# An antibody Fv against a helix of an Acb2/Tad1 hairpin domain

Target, an Acb2/Tad1 hairpin domain-containing protein from Alphaproteobacteria: MAEFNSTDDKRAENSGARSKYRELTQHEKDLIDAVKKSGDCFIGEMRELIMEKSQASREFSLAITHMEDAVMRAVRGITQ

Starting Fv: VH: QVQLQESGPGLVKPSQTLSLTCSFSGFSLNAIFTRVGWIRQPSGKGLEWLAYINYQGNTAYNPSLKSRLTISKDTSKNQVSLKITSVTAADTAVYFCARSQFGIYDYWGQGTLVTVSS VL: DIQMTQSTSSLSASVGDRVTITCRASQRIGNELAWYQQKPGKAVKLLIYYASSLQSGVPSRFSGSGSGTDYTLTISSLQQEDFATYFCQQSYSFPKTFGQGTKLEIK

Modelled complex:
């Protein structure tokens, strides 16, 4: 998601630019990675359950959609 | 240390049943979210997913082969077996077993060649 | 079935080169894509899962990107040990399917 660098990132927020973003700390990058991996694992398991219990596939598909939203919100919270 | 090893007959005659065993160590099939599956590769060709069995004994099969496949487990022996009935030359391939977690095959065996020939 | 297409079957590159291997799915797969490395006589090795997550023990010169239907594996600085065949695989839909592979040859 967000890009990190030792001088400037994908979009600068320092004196040379009117960027609206900031550099993420390594800790914030690690938290974002962990949250995304947790969401991916949850979604991956729902995909397997869709294959194994097709009569409940609607419920698992909704769970995937809600997890995608949850991850997006968590990342937004980490970066504030 | 996760390890998987396939064993099979090497040579099988057409119309017979191919039986394969995956023996593994470093994990238990009872571990939640764990699956063991089979993938095959004909010589010089791509990989074809066949089946898996999960920690609860639920199975999934490739629909194109489902009528000929049976996957089973023996959790106490850390083994998963695959049977393929009515084999033909098209079933000649290297057969791999692999552990899956969350839909991703993270550890594979080295494969065992099975040749279907008169 | 979701078809996974690797448009290049063989690539040649030199040590130190940046190499990109592409994979296209016949429909959107929700980033449920993995990259594998296969060397002759060895077990297949997982490199990347969920399109961009690096598997533990895999060198950081490997990275994955993409979304929707278009995905890439990048090796930022090719090493001698990277001679292998690379496969993508989707786990979005049943049955699970693989690309046909891209063989990477090192000069």

The site was a helix running from K37 to E52, together with the loop residue K53. It offered an acidic patch (E45, E48 and E52), the basic R47, and nonpolar surface at C41, I43, G44 and M51. Binder residues always carry the prefix VH or VL and are numbered sequentially along each chain; residues without a prefix belong to the target.

All structures and outcomes described here are computed predictions that have not been checked by experiment. Each candidate was made from, and compared with, the best design so far, called the reference.

## The acidic patch and its surroundings

The first candidate combined VH R35T in CDR-H1 with VL F94A in CDR-L3 and was predicted to be severely damaging. In the starting design, VH R35 formed salt bridges with E45, E48 and E52, while VL F94 rested against M51. Threonine has no charge and alanine little reach, and the mutant could not be placed reliably on the target. Either mutation might have been responsible.

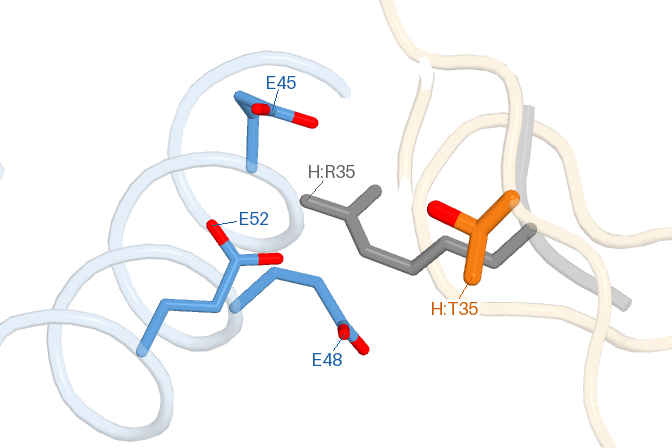
VH R35T is shown near E45, E48 and E52, with the old side chain in gray, the new one in orange and target residues in blue. Each close-up shows one of several predicted models, with close polar atoms joined by dashes; some don't hold up in repeat predictions, and the text doesn't count them.

Pairing VH R35G with VL K96R, in CDR-L3, gave a large predicted loss. VL K96 had formed a salt bridge with E48, and the new complex had no dependable geometry. Arginine preserved the charge at VL 96, so suspicion fell mainly on the glycine, which removed a cation from the acidic patch.

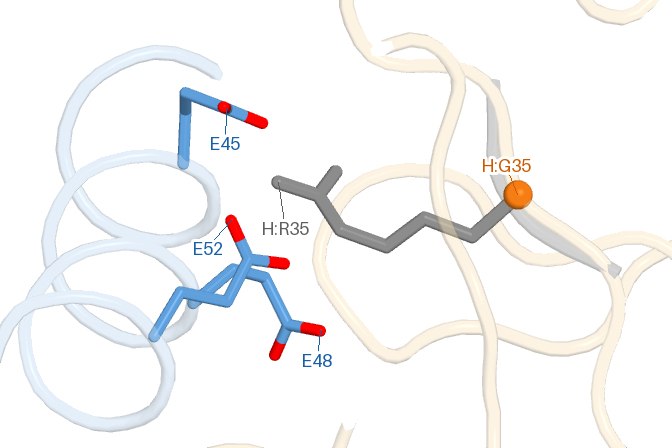
VH R35G is overlaid on the reference pose beside E45, E48 and E52.

VH R35K together with VL S91P was predicted to be deleterious. The lysine kept salt bridges with E45 and E48 but not E52, and VH Y52 lost its hydrogen bond to E48. In CDR-L3, VL S91 had grazed R47, E48 and M51, whereas proline made no lasting contact and may have constrained the loop.

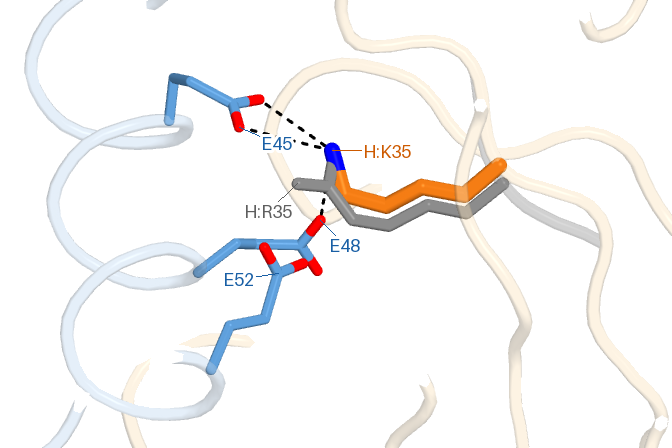
VH R35K is shown with E45, E48 and E52.

VH F33T in CDR-H1 and VL E32Y in CDR-L1 were together predicted to be neutral. Threonine lay against E45 as phenylalanine had. Tyrosine gave up the salt bridge from VL E32 to R47 but covered both R47 and I43. The Fv shifted, and VH R35 lost its bridge to E48, so new packing may have offset lost charge pairing. Like all neutral candidates, this one was not carried forward.

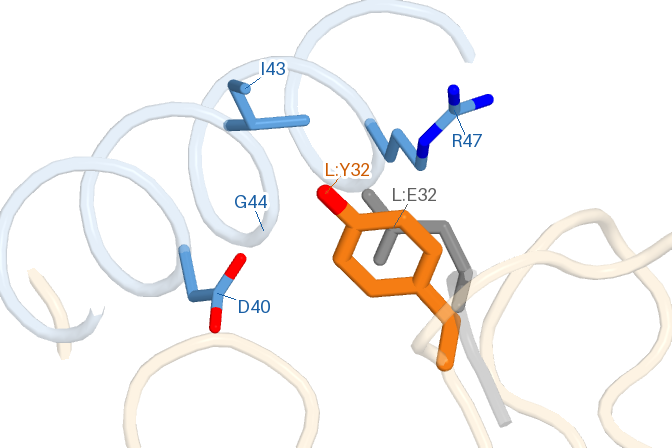
VL E32Y appears beside D40, I43, G44 and R47.

A candidate carrying VH R35Y and VL S91R produced a predicted loss. It replaced the cation facing the glutamates with a neutral ring and put a long, charged side chain where a serine had skirted R47. No trustworthy pose emerged to separate these effects.

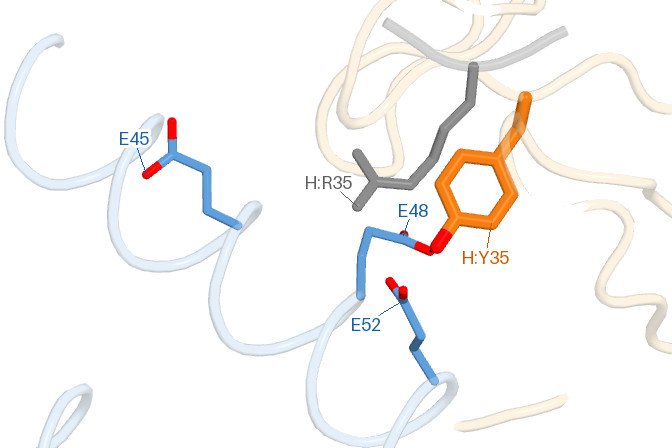
VH R35Y is shown against E45, E48 and E52.

VL F94V with VL K96E was predicted to be strongly deleterious. Valine offered M51 less surface than phenylalanine, and glutamate reversed the charge of a partner of E48. Repulsion from the acidic patch was a plausible cause, although the complex was too uncertain to show it.

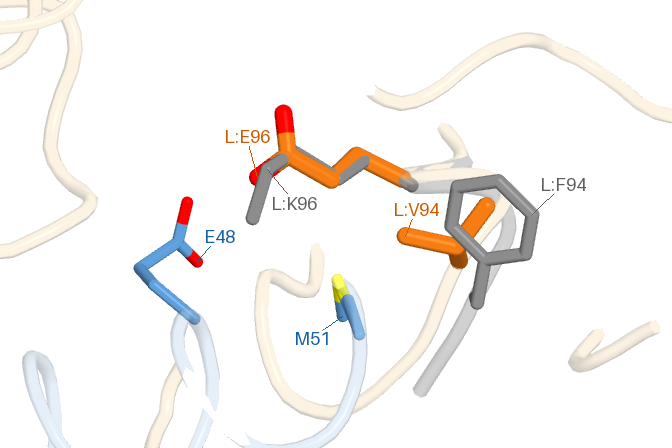
VL K96E and VL F94V are overlaid on the reference pose near E48 and M51.

The combination of VH N58K in CDR-H2 and VL Y50D in CDR-L2 was predicted to be damaging. VH N58 had only brushed E52, but VL Y50 had lain across D40, C41 and G44 and hydrogen-bonded to the backbone of D40. The mutant found no convincing placement, perhaps because aspartate removed that broad ring and brought a negative charge toward D40.

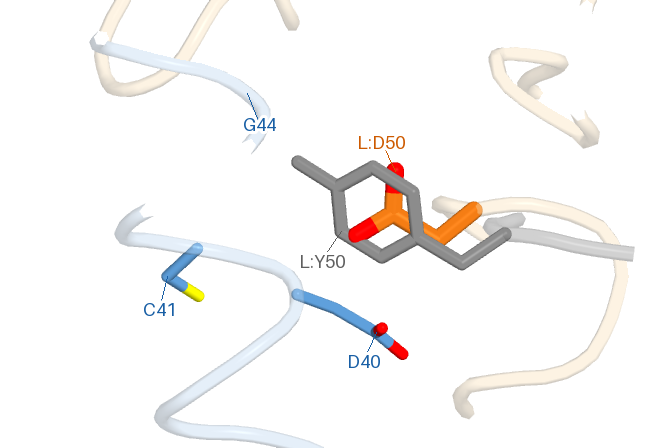
VL Y50D is shown with D40, C41 and G44.

## Contacts around R47, M51 and the glutamates

VL F94L, made alone in the still unchanged starting design, was predicted to be tolerated. Leucine took over the contact with M51, suggesting that the flexible, nonpolar methionine did not require an aromatic partner.

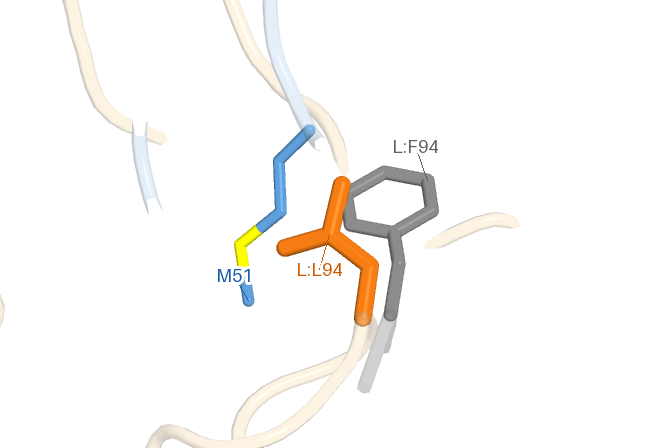
VL F94L appears next to M51.

On its own, VH R35K was predicted to be neutral. Lysine again bridged E45 and E48, while the bridge to E52 and the hydrogen bond from VH Y52 to E48 again disappeared. Because these changes cost little here, the earlier loss pointed to VL S91P, alone or in combination with the lysine.

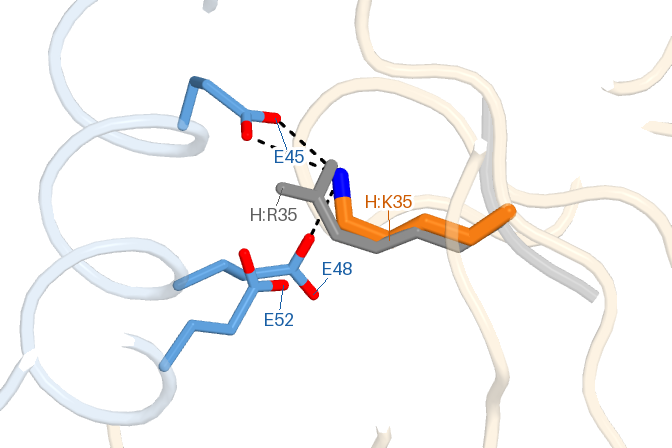
VH R35K is drawn beside E45, E48 and E52.

VL Y92I, in CDR-L3, brought neither a predicted gain nor a loss. Like tyrosine, isoleucine lay against R47, whose side chain has a nonpolar stem. Hydrogen bonds appeared from VL N31 to D40 and from VL Y49 to K37, without evident benefit.

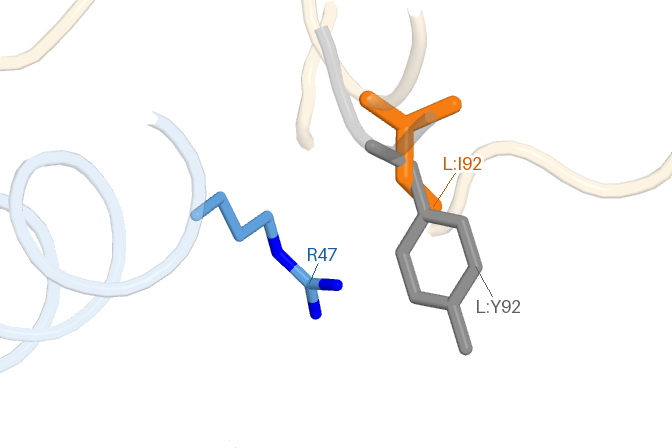
VL Y92I is shown beside R47.

The neighboring mutation VL S93M was predicted to be tolerated. Serine had made only glancing contact with M51, and methionine held no steady contact at all, so this side chain seemed to contribute little. Elsewhere, VH N58 settled against E52.

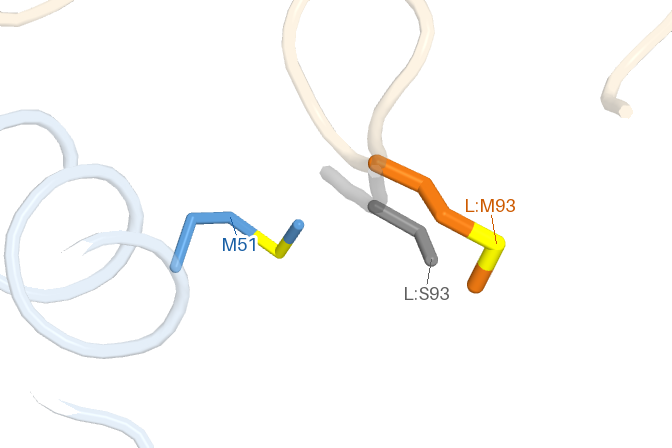
VL S93M is drawn with M51.

As a single mutation, VH R35Y was predicted to be severely damaging. Tyrosine could not replace the salt bridges to the glutamates, and the Fv had no well-defined position. Since lysine alone was tolerated and every candidate with an uncharged residue here lost ground, positive charge was the likely requirement. The contacts did not explain the milder loss when VL S91R was also present.

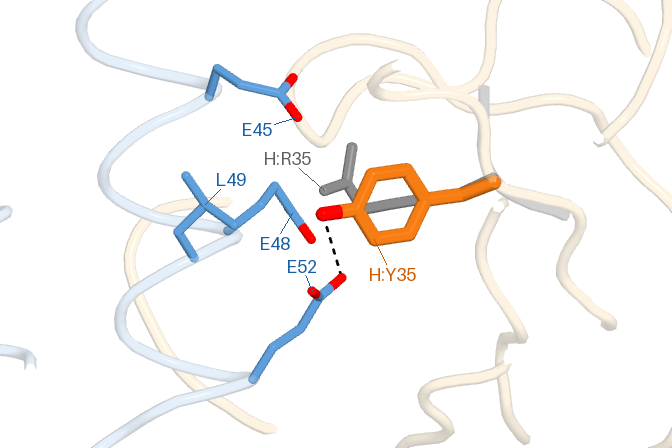
VH R35Y appears with E45, E48, L49 and E52.

VH N58S combined with VL E32Y was predicted to be neutral. Serine, like asparagine, scarcely reached E52. Tyrosine again exchanged the salt bridge to R47 for packing against I43 and R47, and the Fv again moved, suggesting that this bridge was replaceable.

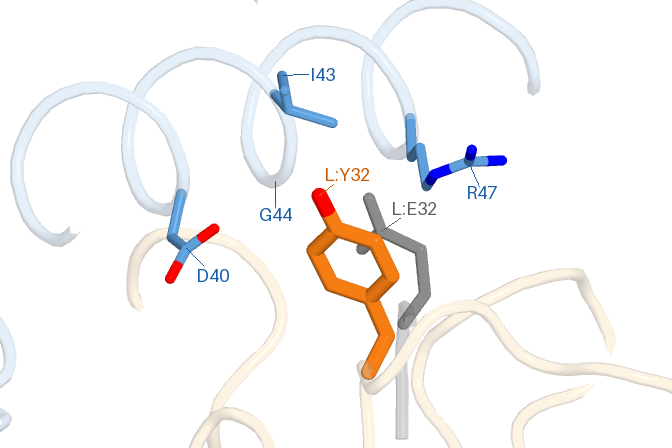
VL E32Y is shown among D40, I43, G44 and R47.

VL Y92R was predicted to be tolerated. The new arginine still lay against R47 despite their like charges, while the pose adjusted and VL N31 gained a hydrogen bond to D40. Tyrosine, isoleucine and arginine all served here, so packing surface probably mattered more than charge.

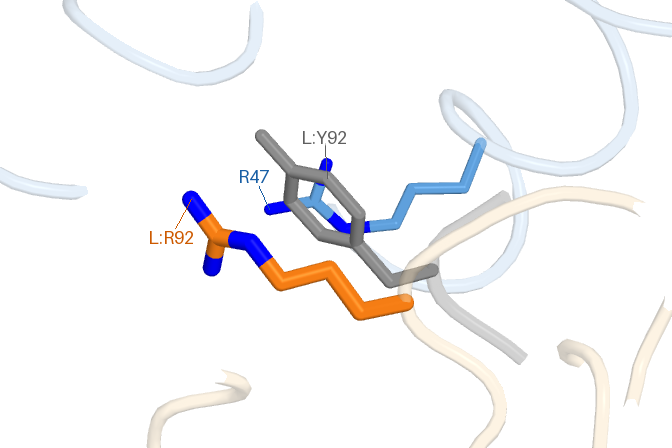
VL Y92R is drawn next to R47.

## The ends and flanks of the helical site

VH Q56E, in CDR-H2, was predicted to be beneficial and became the reference. Glutamine had made no persistent contact, whereas glutamate formed a salt bridge with K53, just beyond the helix. VH N58 also closed against E52 and VH F102 against E45, although VH R35 lost its bridge to E48. The added charge pair and nearby packing presumably outweighed that loss.

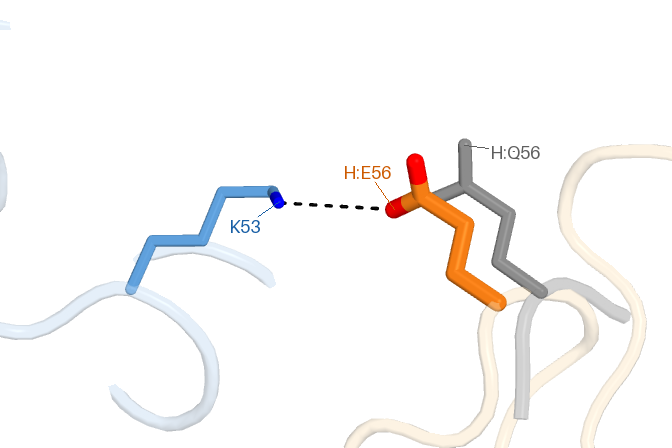
VH Q56E is shown with K53.

Adding VL E32F and VL F94L to this reference gave a predicted gain, and both were carried forward. Phenylalanine traded the salt bridge to R47 for nonpolar contact with I43 and R47, while leucine maintained the contact with M51. As the Fv shifted, VH R35 regained its bridge to E48, VL Y49 met D40 and VL Y50 met I43. Meanwhile, VH Y52 let go of E48, and VH N58 no longer pressed against E52.

The gain could not be assigned to either mutation. VL F94L had been neutral in the starting design, as had both candidates with tyrosine at VL 32, so a ring over I43 was not by itself a sufficient explanation.

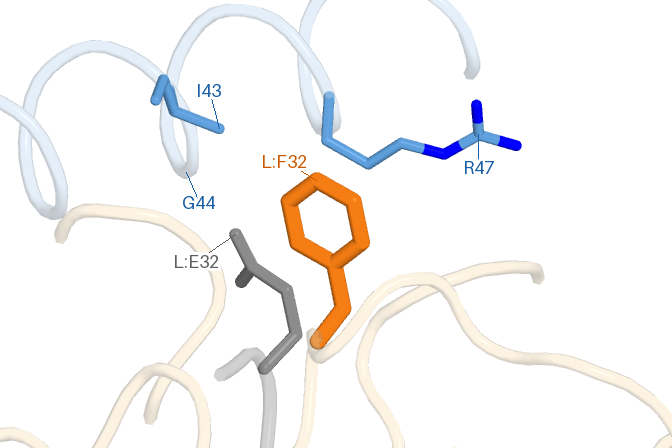
VL E32F appears beside I43, G44 and R47.

VH I32N, VH Y52H and VH F102H were jointly predicted to be advantageous, and this candidate became the reference. In CDR-H1, neither residue at VH 32 engaged the target consistently. In CDR-H2, VH H52 kept tyrosine's hydrogen bond and packing with E52. In CDR-H3, VH H102 preserved phenylalanine's contact with C41 and added a hydrogen bond to E45.

Histidine, a ring that can also donate a hydrogen bond, plausibly suited this border between nonpolar and acidic surface, but none of the mutations was tested alone. Elsewhere, VH A60 reached M51, VL F32 reached G44 and VL N31 hydrogen-bonded to D40. The bridge from VH E56 to K53 disappeared, along with the contacts of VL Y49 with D40 and VL Y50 with I43.

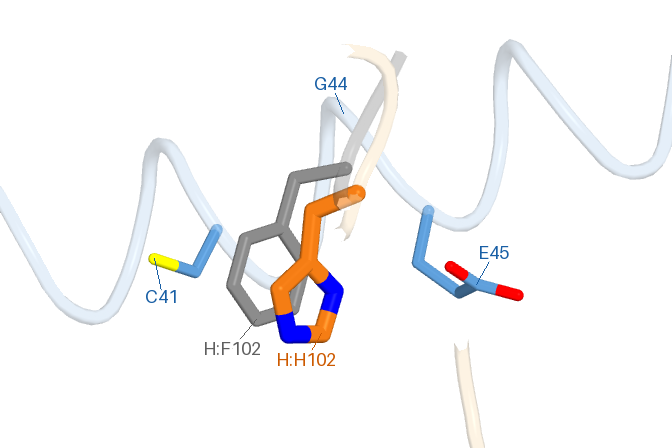
VH F102H is shown with C41, G44 and E45.

VL S53D, in CDR-L2, was predicted to be neutral and was not retained. Serine had lightly touched K37, but aspartate sat near the like-charged D40 instead of pairing with that lysine. Any repulsion was apparently mild at this edge of the site.

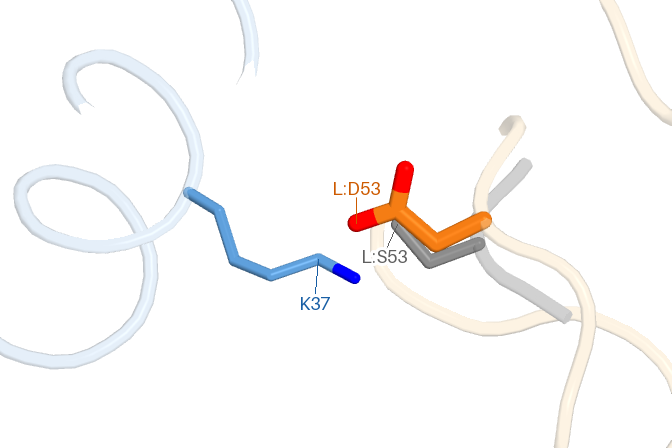
VL S53D is drawn near K37.

## The whole interface

The best design carried VH I32N, VH Y52H, VH Q56E, VH F102H, VL E32F and VL F94L. It represented a large predicted gain over the start, although its interface was modelled with only moderate confidence.

Final Fv: VH: QVQLQESGPGLVKPSQTLSLTCSFSGFSLNANFTRVGWIRQPSGKGLEWLAHINYEGNTAYNPSLKSRLTISKDTSKNQVSLKITSVTAADTAVYFCARSQHGIYDYWGQGTLVTVSS VL: DIQMTQSTSSLSASVGDRVTITCRASQRIGNFLAWYQQKPGKAVKLLIYYASSLQSGVPSRFSGSGSGTDYTLTISSLQQEDFATYFCQQSYSLPKTFGQGTKLEIK

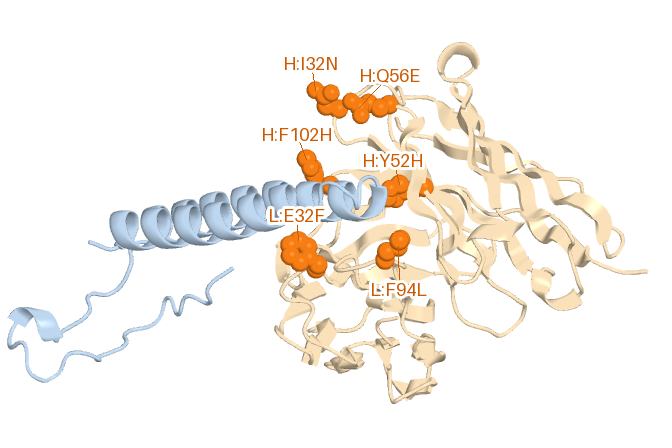
The final complex is shown with the target in pale blue, the binder in pale orange and the side chains that differ from the start as orange spheres.

The predictions favored, most clearly, positive charge facing E45, E48 and E52: arginine or lysine at VH 35, supported by VL K96. Around this center, the best design placed hydrogen-bond donors, with VH H52 and VH N54 at E52 and VH H102 at E45. Glutamate at VH 56 was favored when introduced, although its bridge to K53 did not persist.

Along the rest of the helix, the favored designs relied largely on packing: VL Y50 over D40 and C41, VL F32 over I43, G44 and R47, a sizable side chain at VL 92 against R47, and leucine or phenylalanine at VL 94 against M51. The predictions argued most firmly against an uncharged residue at VH 35. With less certainty, because these mutations came in pairs, they also argued against acidic residues at VL 50 or VL 96, small residues at VL 94 and proline at VL 91.